# Mutations in a nanobody designed against a cyanobacterial nucleotidyltransferase

The starting design was a 126-residue nanobody modelled against a mostly helical surface of a nucleotidyltransferase from Cyanobacteriota. Every structure and binding outcome described here was computed, not measured.

Target sequence: MSSRTWKLRVRDILIAIESIRQRTSGLTYEAFSKNETLVDSILYKYVVIGEAARQIPEEIQKLAPDVPWRLMNDIRNVIAHEYFQVRLDIVWQGIHEELPLLVEPLQHLLESEAED

Starting nanobody: QVQLVESGGGLVQAGGSLRLSCAVSGRTISRYIMGWFRQAPGKEREFVAGISRSGRYTYVADSAKGRFTISRDNAKNSVYLQMDSLKPEDTALYYCAALSPGLLYDYPDEDYYDYWGQGTQVTVSS

Structure prediction before any mutation:
Amino acid sequence: MSSRTWKLRVRDILIAIESIRQRTSGLTYEAFSKNETLVDSILYKYVVIGEAARQIPEEIQKLAPDVPWRLMNDIRNVIAHEYFQVRLDIVWQGIHEELPLLVEPLQHLLESEAED
Amino acid sequence: QVQLVESGGGLVQAGGSLRLSCAVSGRTISRYIMGWFRQAPGKEREFVAGISRSGRYTYVADSAKGRFTISRDNAKNSVYLQMDSLKPEDTALYYCAALSPGLLYDYPDEDYYDYWGQGTQVTVSS
Repeated sequence: MSSRTWKLRVRDILIAIESIRQRTSGLTYEAFSKNETLVDSILYKYVVIGEAARQIPEEIQKLAPDVPWRLMNDIRNVIAHEYFQVRLDIVWQGIHEELPLLVEPLQHLLESEAED
Repeated sequence: QVQLVESGGGLVQAGGSLRLSCAVSGRTISRYIMGWFRQAPGKEREFVAGISRSGRYTYVADSAKGRFTISRDNAKNSVYLQMDSLKPEDTALYYCAALSPGLLYDYPDEDYYDYWGQGTQVTVSS
């Protein structure tokens, strides 16, 4: 995979994270959990994140070791098999506790000189 | 390498209180969701309480709700379990555990926890 291609996948992750933030901004958990359309859109963004992460080469992933790449790679499979059993309180916590922590390492990865 | 060391266990009379501590070394605790589990003699290990990385979200098992409080101090790299109104059935070996979160996990499911302490004994006499 060329350096341009994996950088596009990193940007896809960052765009999905920002989209999730914008769509959930100012909500309570109760409002989030009762909005079925919003929940479905957030879960779709999770799938986008997982699929983009899966397409980033392992040697590039190693440059950002604090990102949980293996667990992100599995997101699509978890959602596809357990969609109606996904715990919304865990999704909500991920939105507020986990996704923001991915932004800085992924931005630093885009600034990397690992072009080969 | 992450190492977890529990302390603060001991013998206490029913109705009493104990505070368990878990000191984490090797990496900063801020990277982990933390949990407390316990195992009574002859029983399977069970979830007691869990706490998110920031400490903003906590979960307490029904058997301990209202009596136990989990907290963390990321600056001291430590997690705590305050146990009040102790009962003889709280007698168990108490384990601290650390979970490296992805985006989907389950606090009570011990299979998500990557690192475990050796445990500290709590004994509650009637």

Residues were numbered sequentially along each chain, not by an antibody scheme. In CDR3, L103 and L104 lay against a hydrophobic patch formed by target Y46, I75, V78, I79 and L99, while D106 paired with target R87. CDR2 met target D89, W92, Q93, E97 and E98, and R31 in CDR1 formed a salt bridge with target D66. Each mutant was built on, and compared with, the best design so far, called the baseline.

## G102F

The G102F mutation replaced a CDR3 glycine that grazed target P68, L71 and E98. Adding it was predicted to weaken binding, and it was discarded. The mutant could not be placed reliably, so crowding by the ring remained only a possible explanation.

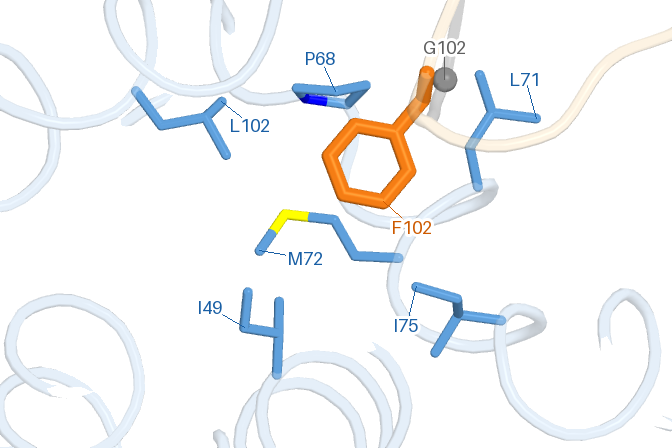
G102F near target P68, L71 and I75, with the old residue in gray, the new side chain in orange and target residues in blue. Here and below, any dashes link polar atoms that lie close in one sampled model; the text goes by what most predictions agree on, which may be fewer bonds.

## S100N and L104F

Binder S100 lightly touched target L71, and binder L104 rested on target Y46, V78 and I79. With S100N and L104F, predicted binding stayed about level, and neither was kept. N100 made a backbone hydrogen bond with target R70, while F104 exchanged target Y46 for V86. The mutations may each have been neutral or may have offset one another.

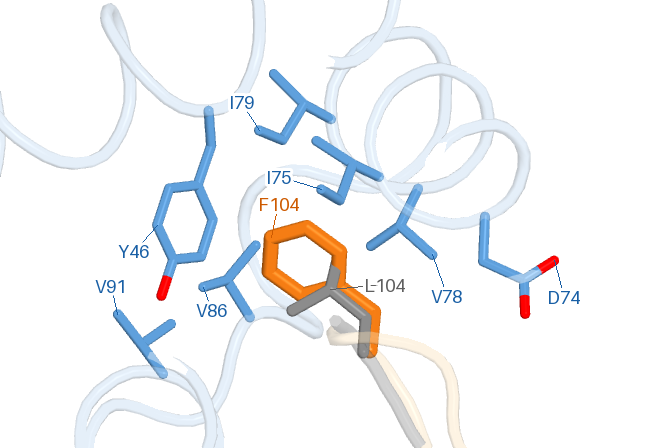
L104F among target Y46, V78, I79 and V86.

## S100R

S100R put a long, positively charged side chain in place of the serine beside target L71. Modelled engagement of the target intensified, and the mutant became the baseline. R100 hydrogen-bonded to the backbone of target D66, suggesting that its length let it reach a loop that serine could not.

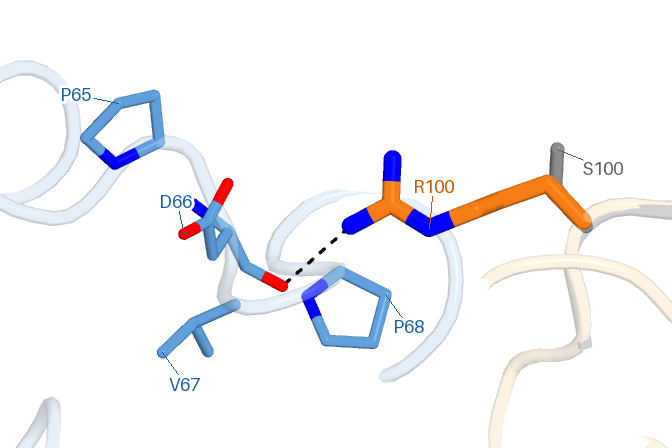
S100R beside target P65, D66, V67 and P68.

## Y57F and D106E

Y57F removed the hydroxyl from a CDR2 ring lying on target Q93 and E97, and D106E lengthened the acid paired with target R87. The computed comparison favored the baseline, which was retained. No dependable model of the complex emerged, and the loss could not be assigned to either mutation from this mutant alone.

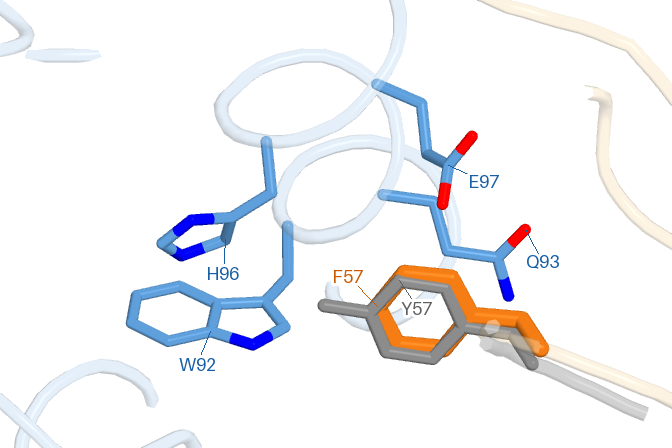
Y57F near target W92, Q93, H96 and E97.

## P101F and Y105F

In CDR3, P101 lay against target E98 and Y105 against target I90. Changing both to phenylalanine was expected to tighten binding, and both mutations were carried forward. F101 contacted target P68, L101 and L102, whereas F105 only brushed I90. Binder R53 and G102 gained backbone hydrogen bonds with target E97 and E98, respectively, although binder Y59 and R100 each lost a hydrogen bond. Burial of nonpolar surface by F101 was a plausible benefit, but the two mutations were not separated.

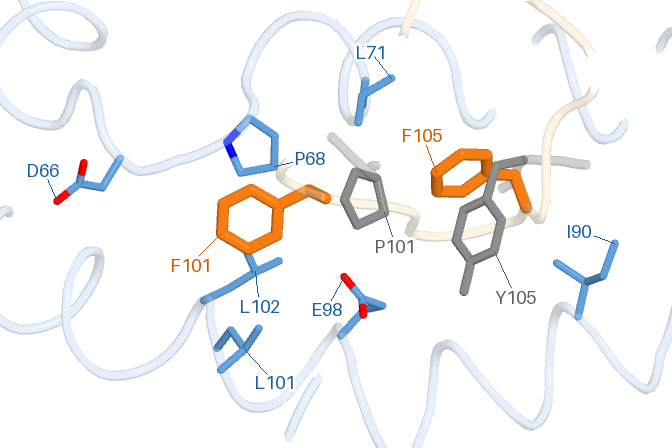
P101F and Y105F with target P68, I90, E98, L101 and L102.

## S54G and D111W

Binder S54 held target E97 through backbone and side-chain hydrogen bonds, while binder D111 scarcely reached target R70. With S54G and D111W, predicted binding fell sharply, and both were dropped. The complex could not be modelled with confidence. Loss of the serine hydroxyl, a more flexible CDR2 or the bulk of tryptophan could each have contributed.

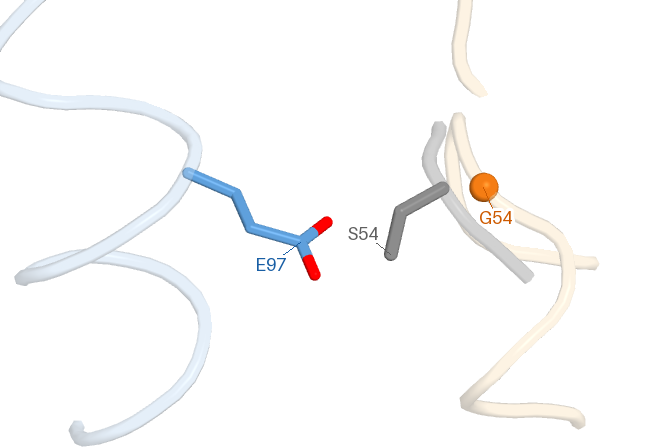
S54G next to target E97.

## P108E

P108E replaced a CDR3 proline that had no consistent contact with the target. Predicted engagement strengthened, and the mutation joined the baseline. E108 formed a salt bridge with target R87, the likely source of the gain, although removing proline may also have let the loop adjust. Elsewhere, binder R100 paired with target D66 and binder F105 reached target I75, while binder R53 lost its salt bridge with target E98.

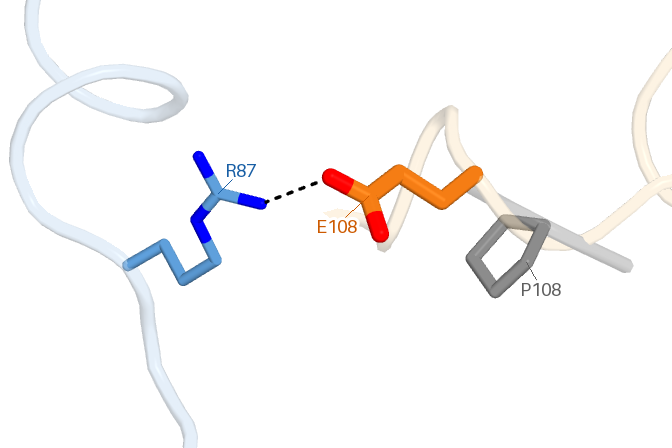
P108E next to target R87.

## G102S and Y112R

Binder G102 made a backbone hydrogen bond with target E98, and binder Y112 leaned on target L71. Against the baseline, the G102S and Y112R mutant had the predicted advantage and took its place. S102 preserved the backbone bond, and R112 kept the L71 contact while adding a salt bridge with target D74. Arginine probably suited this site by combining an aliphatic stem with a charged tip, though its contribution was not isolated. Binder D106 also regained its pairing with target R87.

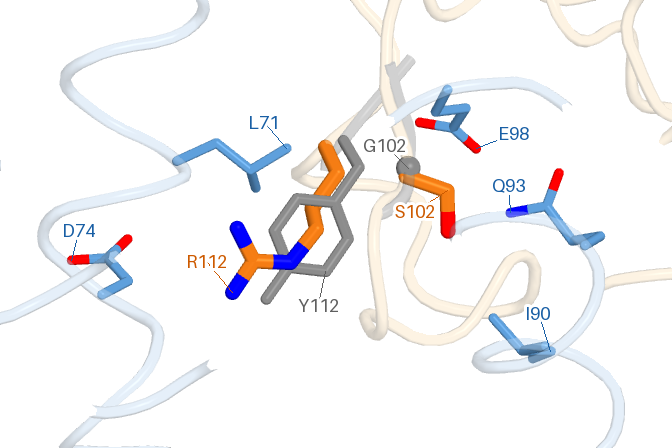
G102S and Y112R with target L71, D74 and E98.

## Y57F

Y57F was next made alone, at a ring that now contacted target W92, Q93 and E97. Adding it was predicted to make little difference, so tyrosine stayed. F57 kept the same partners, implying that the hydroxyl was dispensable. This pointed to D106E as the cause of the earlier loss, although the baseline had since changed.

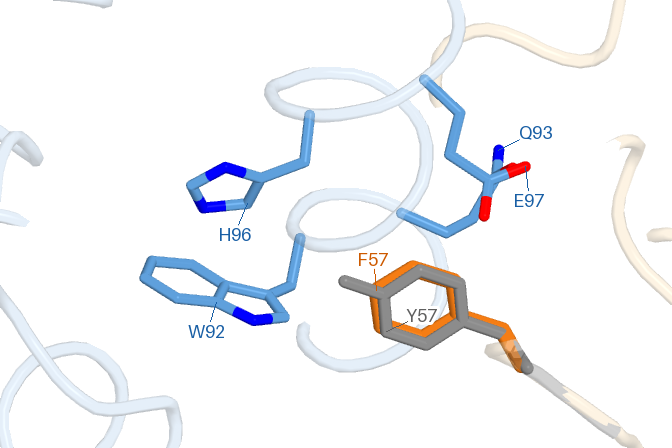
Y57F alongside target W92, Q93 and E97.

## Y57F and L103V

Here Y57F, on target W92, Q93 and E97, was combined with L103V, which shortened a leucine that touched target L71 and made a backbone hydrogen bond with target E98. Computed binding went down, and the pair was rejected. F57 and V103 kept those contacts, and V103 added target P68 and I75, but binder F105 lost I75. Because Y57F alone had been neutral, valine was the probable cause, perhaps because its branching near the backbone disturbed neighboring packing.

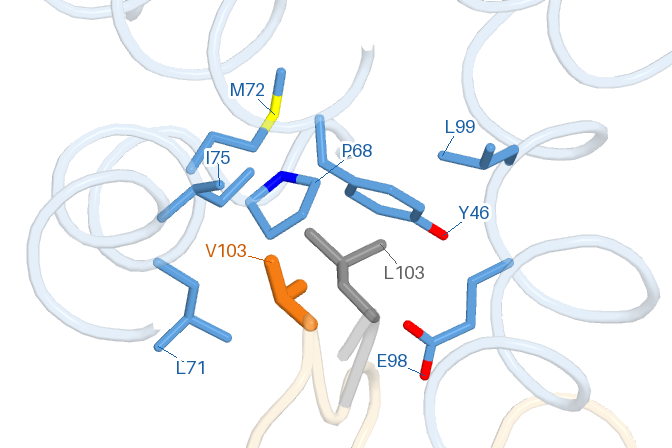
L103V among target P68, L71, I75 and E98.

## S54Y and L104W

S54Y and L104W enlarged the serine bonded to target E97 and the leucine seated on target Y46, I75 and I79. Modelled engagement waned, and the baseline stood. Y54 lost the side-chain hydrogen bond to E97, although binder R56 gained a salt bridge there. W104 left target Y46 and reached V78, V86 and V91. Either lost interaction might have outweighed the new ones.

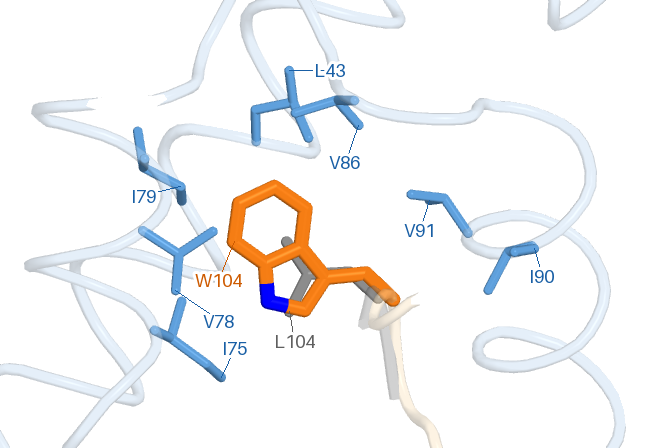
L104W among target I75, V78, I79, V86 and V91.

## Y59F and L103Y

Binder Y59 lay on target D89 and I90 and hydrogen-bonded to the D89 backbone, while binder L103 met target L71 and E98. Compared with the Y59F and L103Y mutant, the baseline held the predicted advantage and was kept. F59 lost the hydrogen bond, and Y103 spread onto target Y46, P68 and L99. Removing a bonded hydroxyl or placing one in nonpolar surroundings could each have been costly.

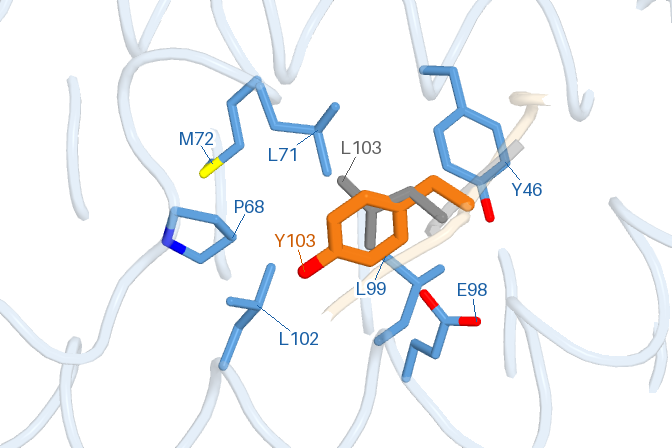
L103Y among target Y46, P68, L71, E98 and L99.

## R100Y

R100Y replaced the arginine that formed a salt bridge with target D66. The mutation was expected to leave binding about the same and was not adopted. Y100 lay against D66 and hydrogen-bonded to its backbone. Reaching this loop with a hydrogen-bond donor therefore seemed to matter more than carrying a charge.

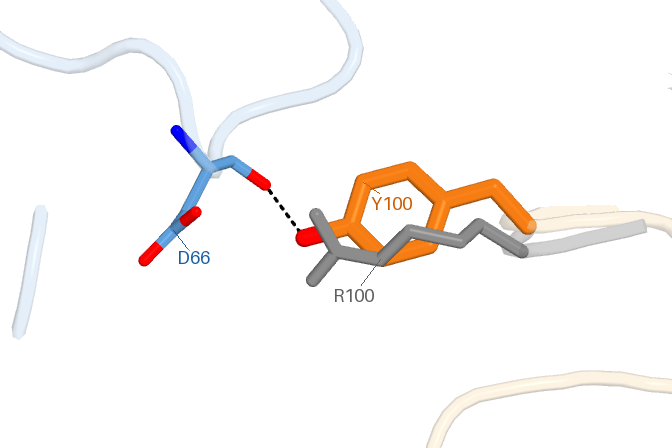
R100Y beside target D66.

## F101L

Binder F101 covered target P68, E98, L101 and L102. With F101L, predicted binding declined, so phenylalanine was retained. The smaller side chain kept P68 and E98 but lost both target leucines, and binder R100 lost its salt bridge with target D66. This supported the inference that the ring was valuable for spanning the nonpolar patch.

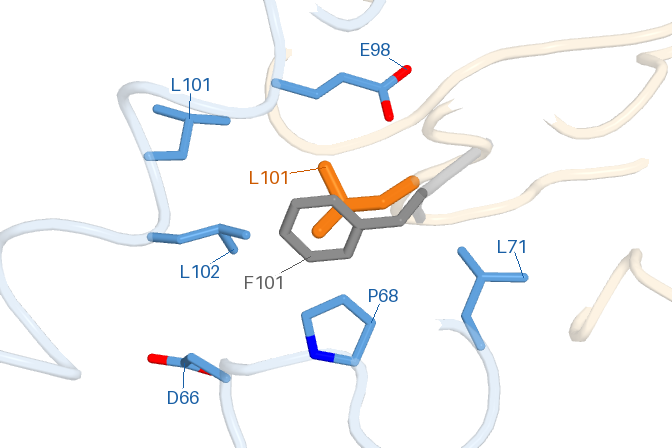
F101L with target P68, E98, L101 and L102.

## L103R

L103R put a charge in place of the leucine that contacted target L71 and made a backbone hydrogen bond with target E98. Predicted engagement dropped steeply, and the mutation was discarded. R103 kept L71 and paired with target D74 but lost the E98 bond, while binder F105 lost target L71, D74 and I75. The new salt bridge apparently could not compensate for disrupting the hydrophobic center of the interface.

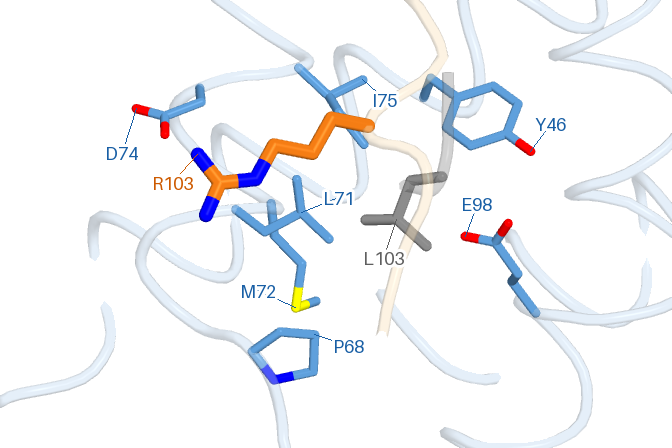
L103R among target L71, D74, I75 and E98.

## The final design

The best design carried S100R, P101F, G102S, Y105F, P108E and Y112R, all in CDR3. It was predicted to bind far better than the starting nanobody, and its interface was modelled with confidence.

Final nanobody: QVQLVESGGGLVQAGGSLRLSCAVSGRTISRYIMGWFRQAPGKEREFVAGISRSGRYTYVADSAKGRFTISRDNAKNSVYLQMDSLKPEDTALYYCAALRFSLLFDYEDEDRYDYWGQGTQVTVSS

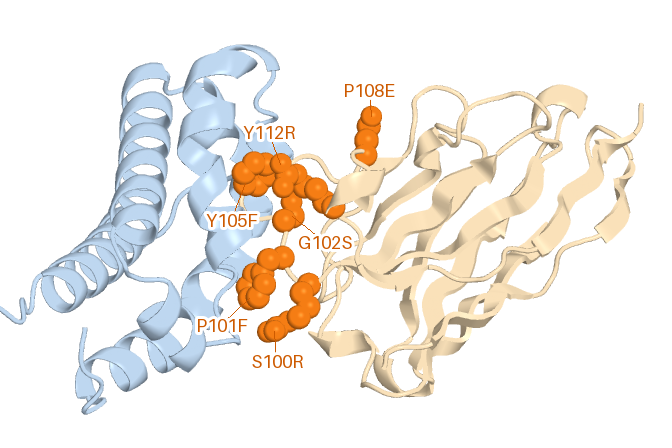
The final complex, with the target in pale blue, the binder in pale orange and side chains that differ from the start as orange spheres.

## What the predictions favored

The predictions favored a hydrophobic CDR3 center. Binder F101 spanned target P68, L101 and L102, and binder L103, L104 and F105 together covered target Y46, L71, I75, V78 and I79. Leucine fared best at position 103, and a small residue suited position 102, with both making backbone hydrogen bonds to target E98.

Around that center, the models favored complementary charges: binder D106 and E108 against target R87, and binder R112 against target D74. Position 100 was served by a long hydrogen-bond donor, arginine or tyrosine, reaching target D66. In CDR2, the preferred design kept S52 and S54 bonded to target E97, an aromatic ring at 57 on target W92 and Q93, and Y59 bonded to target D89.

The predictions argued against a smaller side chain at binder position 101, a bulky ring at 102, and valine or especially arginine at 103. D106E, S54G, D111W, S54Y, L104W, Y59F and L103Y were suspect only as members of unfavorable pairs. Extra contacts tended not to improve predicted binding when they came at the expense of the central packing or the serine hydrogen bonds to target E97.